Engineer: The target is a WYL domain-containing protein from an unclassified Streptomyces, possibly just one domain of it.

Target sequence: QGRLQPDHGASRVDGDARRAVVRLKAPLAEAARLVPPSAGVLEAESAESCRLSAGASSLDELSVHVLMMGIDFEVIEPPGLTVVLREARDRLTRALDGP

Starting minibinder: QDLFEQALDAAIRNARVLREERGDGRLTDEDWEAVRTAWEHYLEFHEVDVDDEDLESFERRVADYLR

Folding the sequences together gives this model.
């Protein structure tokens, strides 16, 4: 079944794509090479950091996209992305280290 | 108003940040490539159609603003 699940994000209207802003710990030039063009908008913050404003159909999908870029990052918004990432970390811990 | 002009404004903001970080107020060749690439990302993400003349004029228009 390929059906999208509804989500209760406090700032989100049902049916809209999920959005996130992350700080990428890389210069704009490096981020531009690693971030796929369709993933989002890059804005320089400093010589060594930039912001990515991205969207996807779900926060789970967003988390995968950000992880695949291979750049260290911090979540600016939304808090739900941090939750998804922590859950993914826990699953990876189990897969690699076991109970 | 115009998505192309909005993309150009975003590029100018990126260029301004990088210029201020250089201390001497000059963008390096790498800085210019980064600004152009991020501008292309903006255009792609928002599905903005541009013609070859717009693409060719990009660096001149950003440089004119920063003077």
């Amino acid at each position: 079944q390929g059906r999208l699940q509804p989500d209760h994000g406090a700032s989100r209207v049902d049916g809209d794509a999920r959005r996130a802003v992350v700080r990428l710990k890389a210069p704009l030039a490096e981020a531009a090479r690693l971030v796929p063009p369709s993933a989002g908008v890059l804005e320089a913050e400093s010589a060594e950091s930039c912001r990515l404003s991205a969207g996807a159909s779900s926060l789970d999908e967003l988390s995968v996209h950000v992880l695949m870029m291979g750049i260290d990052f911090e979540v600016i918004e939304p808090p739900g992305l941090t939750v998804v990432l922590r859950e993914a970390r826990d699953r990876l811990t189990r897969a690699l280290d076991g109970p | 108003q115009d998505l192309f002009e909005q993309a150009l404004d975003a590029a100018i903001r990126n260029a301004r940040v990088l210029r201020e970080e250089r201390g001497d107020g000059r963008l390096t060749d790498e800085d210019w490539e980064a600004v152009r690439t991020a501008w292309e990302h903006y255009l792609e993400f928002h599905e903005v159609d541009v013609d070859d003349e717009d693409l060719e004029s990009f660096e001149r228009r950003v440089a004119d603003y920063l003077r």

Analyst: Every structure and binding outcome here is a computed prediction, not a measurement.

Engineer: What does the binder mutation F45R do?

Analyst: F45, in the binder's second helix, lies against the target's A39, G40 and V41. The change is expected to hurt. Arginine forms a salt bridge with target D16 but keeps only G40 of the old patch. The charge pair probably cannot make up for the ring's nonpolar packing, and the starting design remains the current lead.

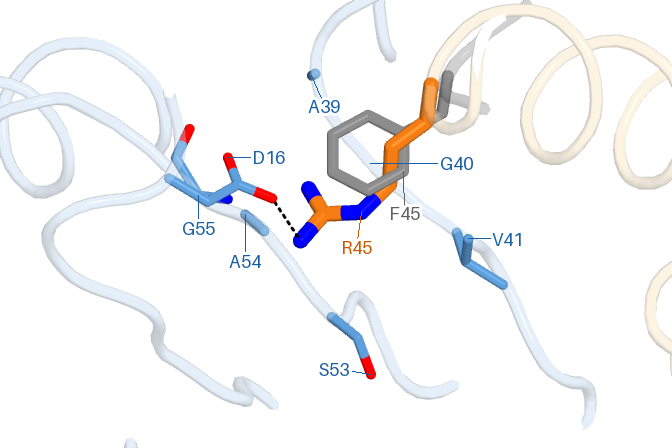
F45R near target D16, A39, G40 and V41, with the old side chain gray, the new one orange and target residues blue. In every panel, a dashed line is a polar contact in that particular model; the text goes by what most predictions agree on, which may be fewer bonds.

Engineer: What about H41Y, one turn back along that helix?

Analyst: H41 touches target A32, V35 and P37 and hydrogen-bonds to the V35 backbone. Computed binding goes down sharply, and the mutant has no reliable placement on the target. Tyrosine may be too long for the site, and it lacks the ring nitrogens histidine uses for hydrogen bonding.

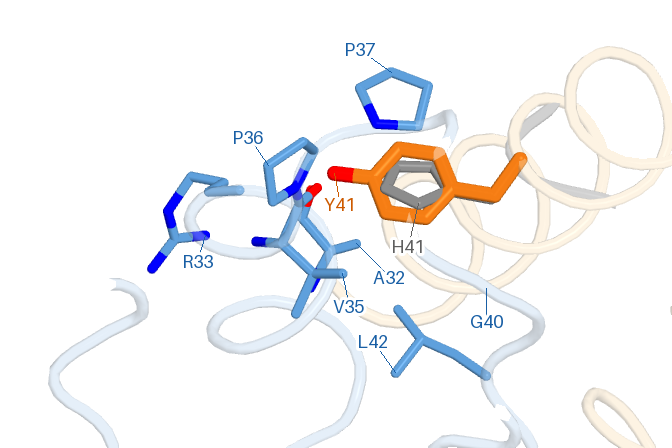
H41Y with target A32, V35 and P37.

Engineer: And N14W, in the first helix?

Analyst: N14 rests on target L28 and hydrogen-bonds to the backbone of L42 and A44, along a strand. Tryptophan is predicted to be strongly deleterious, leaving the binding arrangement uncertain. A small amide can both donate and accept hydrogen bonds at a strand edge, which a bulky indole is unlikely to reproduce.

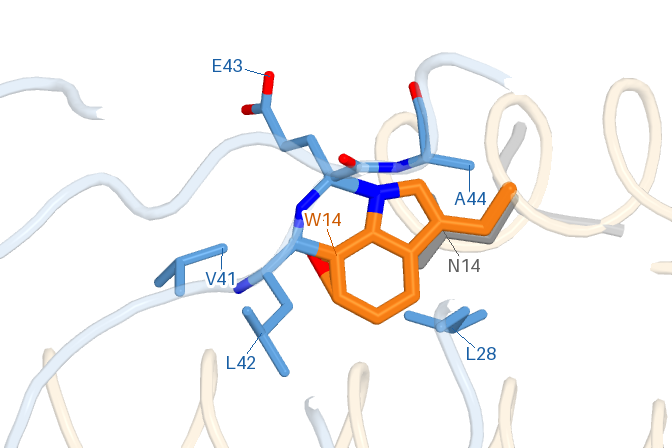
N14W with target L28, L42 and A44.

Engineer: How does A34G fare?

Analyst: A34, in the second helix, presses against L28 and A29 of a target helix. The predicted effect is large and positive, so this mutant becomes the current lead. Glycine only grazes target L28, A29 and A32, but binder N14 gains packing against A44, and F45 against S38. Although glycine usually destabilizes a helix, removing the methyl group may let the two proteins settle closer together.

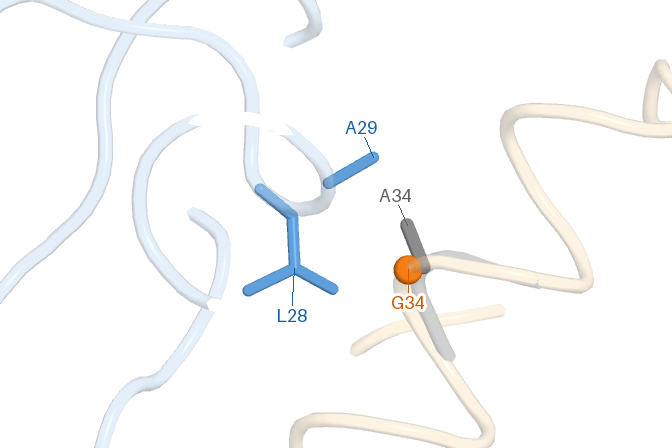
A34G with target L28 and A29.

Engineer: With G34 in place, what happens with E30D and H41Q?

Analyst: Binder E30 touches target A29 and forms a salt bridge with R33, while H41 sits against A32 and P37. The pair is expected to hurt badly, and the binder shifts position. D30 hardly reaches A29 or R33. Q41 hydrogen-bonds to the V35 backbone and keeps P37, but loses A32. The shorter acid and the missing ring could each contribute.

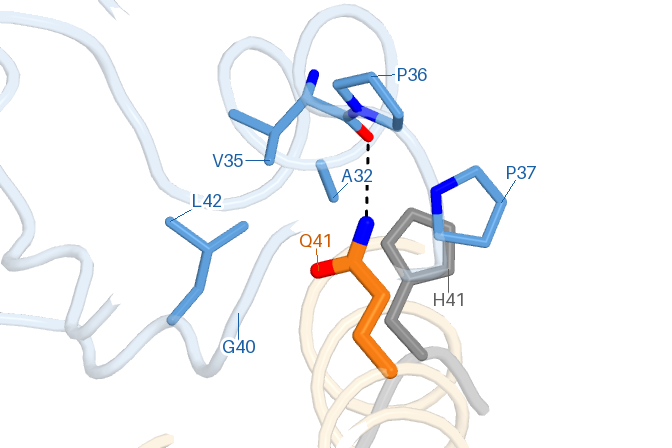
H41Q with target A32, V35 and P37.

Engineer: What about V17D with R22W?

Analyst: V17, in the binder's first helix, contacts target A44 and E45, and R22, in the following loop, just brushes A47. Together they are predicted to be very harmful. W22 spreads across target A44 through A47, but D17 scarcely meets A44, and binder E21 loses its packing on A47. Aspartate may be unwelcome beside the target's acidic E45, or tryptophan may displace useful contacts.

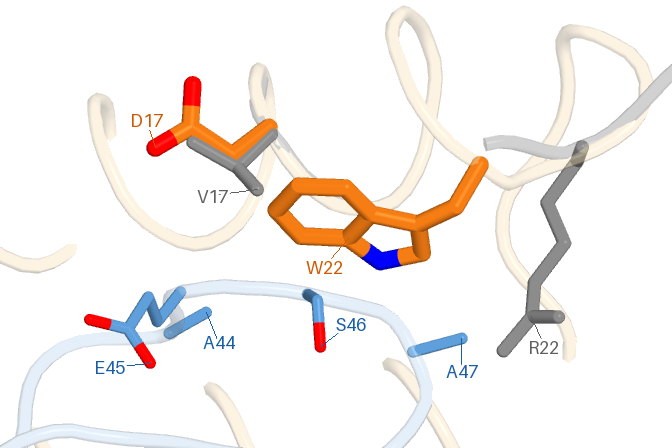
R22W and V17D with target A44, E45, S46 and A47.

Engineer: And L18K on its own?

Analyst: L18, also in the first helix, leans on target A44. Computed binding drops steeply, and no dependable complex emerges. Leucine presumably provides a snug nonpolar contact, where lysine would bring a charge that is costly to bury.

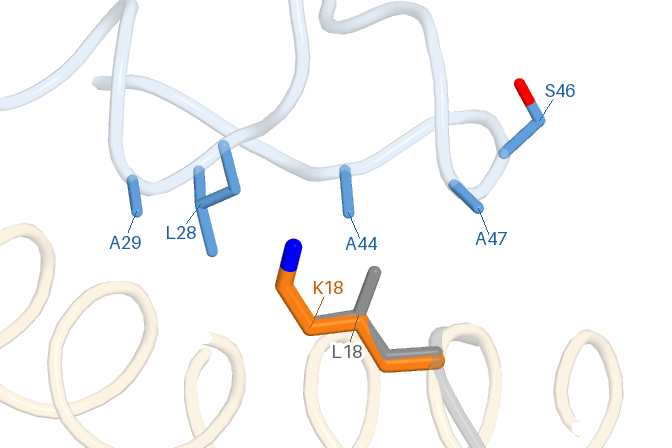
L18K with target L28, A44 and A47.

Engineer: How do E21Q and G34M do together?

Analyst: Binder E21 lies against target S46 and A47, and G34 skims L28, A29 and A32. The predicted effect is strongly negative, with no trustworthy docking arrangement. Methionine plausibly crowds a spot where even alanine seems too large, though E21Q may share the blame.

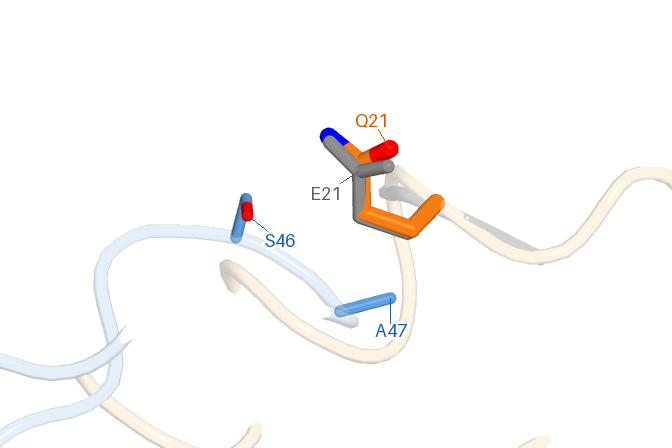
E21Q with target S46 and A47.

Engineer: What about R13L with G34S?

Analyst: R13, in the binder's first helix, makes only glancing contact with target E43, as G34 does with the target helix. This mutant is expected to hurt considerably. L13 has no lasting contact, while S34 presses on target L28 and A29. Binder H41 gains V35 and P36, and F45 trades S38 for G55, but N14 and L18 lose their packing on A44. That partly reverses the changes seen with A34G, suggesting serine props the surfaces apart, although R13L is not tested separately.

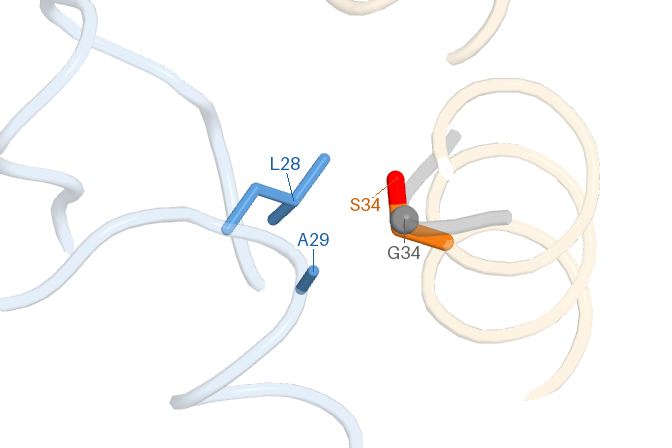
G34S with target L28 and A29.

Engineer: And V17T with T37L?

Analyst: Binder V17 touches target A44 and E45, and T37, in the second helix, touches A32. The combination is predicted to be beneficial, and it becomes the current lead. Both new residues keep the same partners, while N14 loses its packing on A44, so the contacts don't explain the gain. Leucine may cover A32 better and favor the helix, and threonine keeps valine's shape while adding a hydroxyl near E45. Neither can be credited alone.

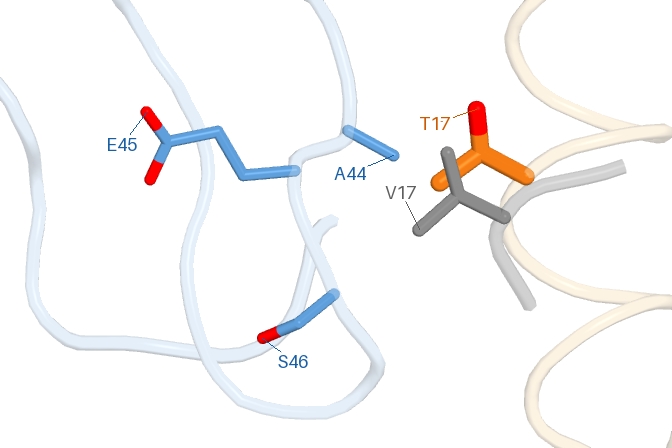
V17T with target A44, E45 and S46.

Engineer: On top of G34, T17 and L37, what do H41Q and H46K do?

Analyst: Binder H41 now hydrogen-bonds to the backbone of target A32 and V35 and rests against A32 and P37. H46 only grazes V41. Computed binding goes down. Q41 keeps the V35 bond and P37 but loses A32, and K46 has no persistent partner. A new salt bridge from binder E33 to target R33 doesn't compensate. Histidine may fill position 41 better than glutamine, though H46K could also matter.

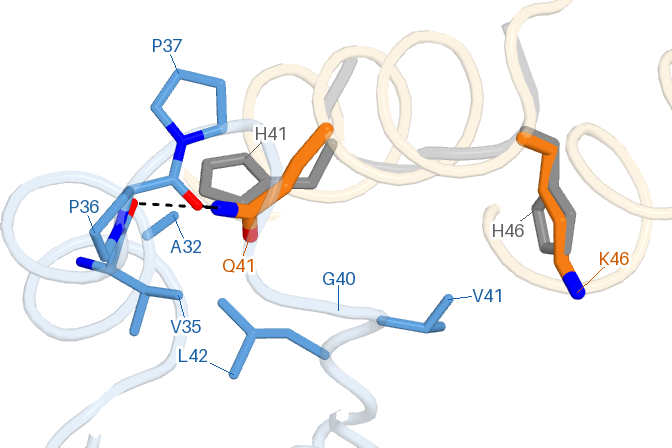
H41Q and H46K with target A32, V35, P37 and V41.

Engineer: What if H41Q is paired with F45R?

Analyst: H41 holds target A32, V35 and P37, and F45 covers A39 through V41. This pairing is predicted to be highly deleterious. The binder moves, and neither new residue keeps a stable contact. Binder N14 also loses its L42 backbone bond and E43 packing, and E21 its backbone bond to A47. Removing both rings seems to unseat the first helix along with the second.

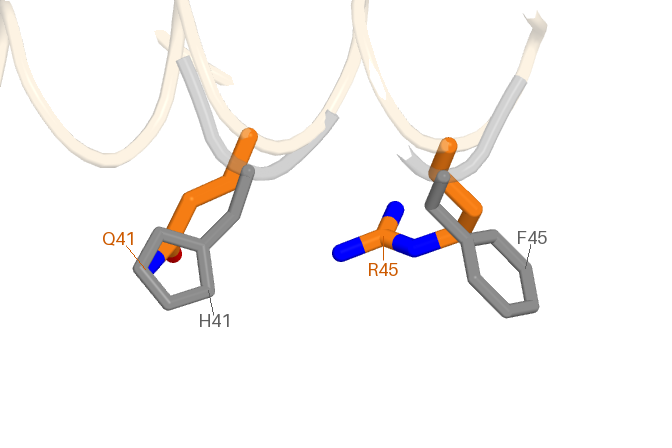
F45R and H41Q, with no target residue close enough to be drawn.

Engineer: And F45R with A38T?

Analyst: Binder A38, midway along the second helix, sits against target L28, with F45 on A39 through V41. The predicted effect is heavily negative. The binder is displaced, with T38 touching target R33 and hydrogen-bonding to its backbone, and R45 faintly reaching M68. N14 and E21 lose the same contacts as in the previous mutant. F45R is already unfavorable alone in the starting design, and a branched threonine may add crowding at L28.

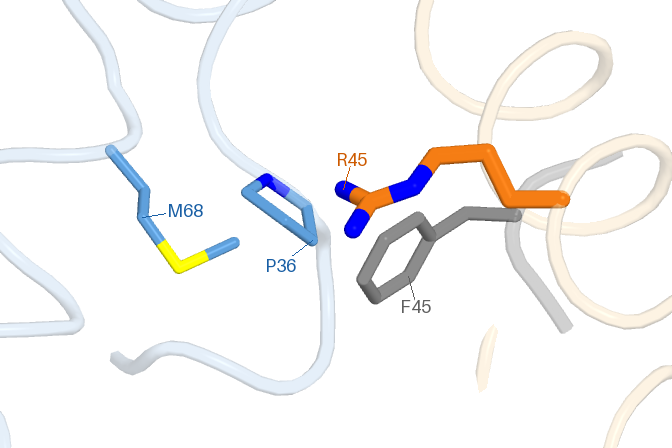
F45R with target P36 and M68.

Engineer: What does L3V do?

Analyst: L3, near the start of the binder's first helix, has no consistent contact with the target. The swap is predicted to be neutral, and the current lead stays. Valine makes no regular contact either, though binder H41 picks up packing on target V35. This position probably lies too far out to matter much.

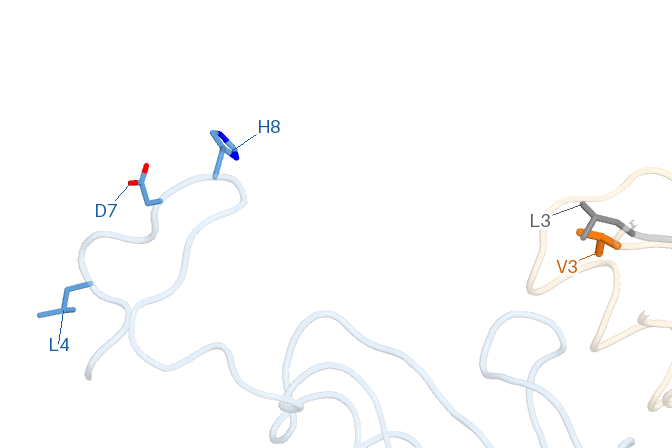
L3V with target L4, D7 and H8.

Engineer: How about L18R with G34T?

Analyst: Binder L18 contacts target A44, and G34 lightly touches L28 and A29. Computed binding falls a long way, and the mutant cannot be placed with confidence. Either mutation could be responsible: arginine puts a charge where lysine fares poorly, and threonine adds bulk where space appears scarce.

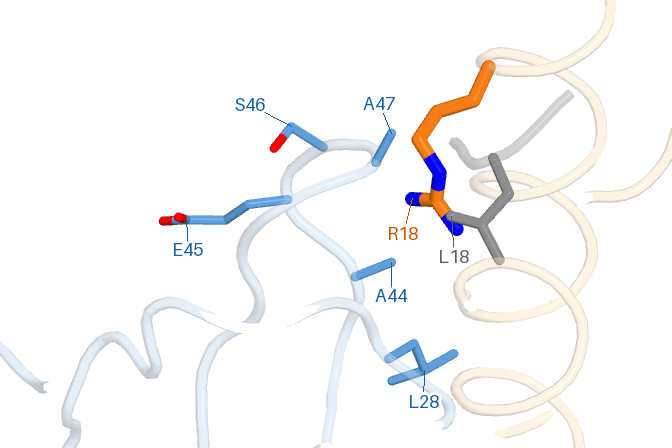
L18R with target L28, A44 and A47.

Engineer: And E33Q with A38F?

Analyst: Binder E33, in the second helix, brushes target A29 and R33, while A38 meets L28. The two are expected to hurt a great deal. Q33 still grazes R33, and F38 contacts L42 instead of L28. Binder L37 gains R33 and F45 trades A39 for P37, but the backbone bonds from N14 to L42 and H41 to V35 disappear. The large ring may wedge the interface open, though the lost charge at position 33 could contribute.

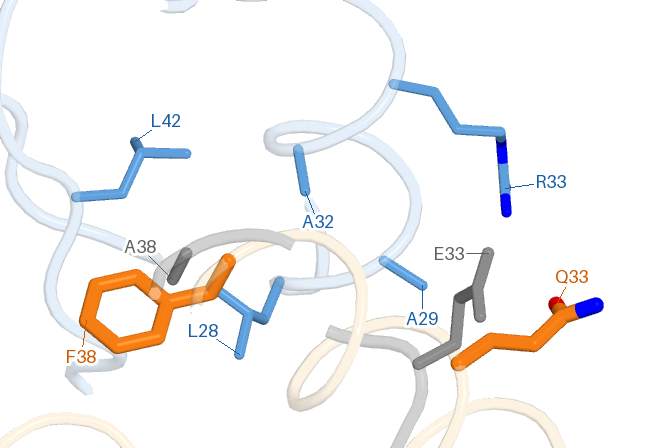
A38F and E33Q with target L28, A29, R33 and L42.

Engineer: What about L18F with E47P?

Analyst: Binder L18 rests on target A44, and E47, in the loop after the second helix, has no regular partner. The mutant is predicted to be very harmful. F18 reaches target L28, A44 and A47, while P47 stays out of contact. Binder R13 gains a salt bridge to E43, T17 touches S46, and E33 touches A29. Yet the N14 bond to L42, the H41 bond to V35 and F45's packing on A39 are lost. The ring may push the binder out of alignment, or proline may distort the loop.

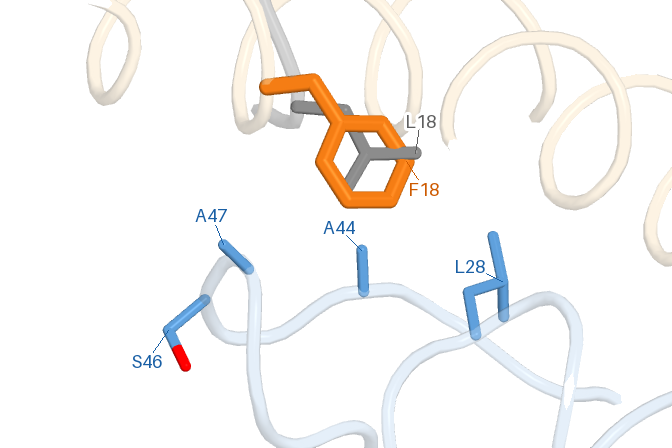
L18F with target L28, A44, S46 and A47.

Engineer: And L3I?

Analyst: Binder L3 has no settled partner on the target. Isoleucine is predicted to be harmless, with no real gain, so the current lead stays. It also remains off the interface, while binder H41 gains packing on target V35 and F45 loses V41. As with valine, a similar nonpolar side chain seems to be tolerated here.

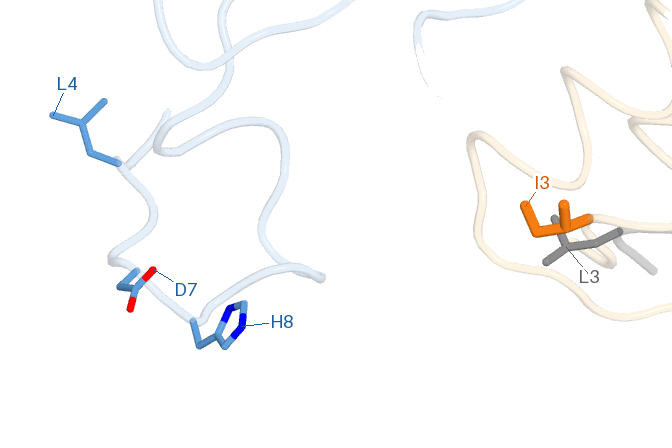
L3I with target L4, D7 and H8.

Engineer: Which design comes out best overall?

Analyst: The one carrying V17T, A34G and T37L. Its computed binding is far better than the starting design's, and its interface is predicted with confidence.

Final sequence: QDLFEQALDAAIRNARTLREERGDGRLTDEDWEGVRLAWEHYLEFHEVDVDDEDLESFERRVADYLR

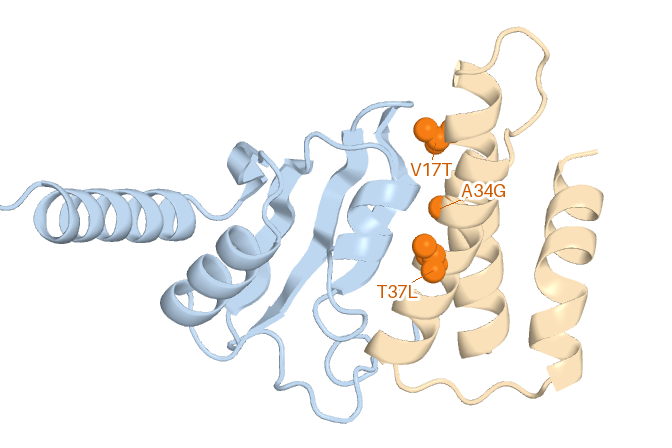
The final complex, with the target pale blue, the binder pale orange and the side chains that differ from the start as orange spheres.

Engineer: So what does this target want from a binder?

Analyst: The predictions favor two closely fitted helices that hydrogen-bond to the target's backbone. On the binder's first helix, they favor a small amide, N14, bonding to target L42 and A44, and a medium nonpolar residue, L18, against A44. T17 sits on A44 and E45, and E21 reaches the A47 backbone.

On the second helix, they favor minimal bulk facing target L28 and A29, with G34 the clearest case and A38 beside it. L37 covers A32, though its predicted benefit is shared with T17, and E30 pairs with R33. Binder H41 supplies a compact ring that bonds to the A32 and V35 backbone, and F45 a nonpolar ring over A39 through V41. Y42 and E44 add contacts with V41 and P37 but are untested.

The predictions argue against larger rings at binder positions 14 and 41 and positive charge at 18 and 45. Less directly, from paired mutations, they discourage added bulk at 18, 34 and 38, aspartate at 17 and glutamine at 41. Above all, they favor preserving the close fit and backbone hydrogen bonds over adding new contacts at their expense.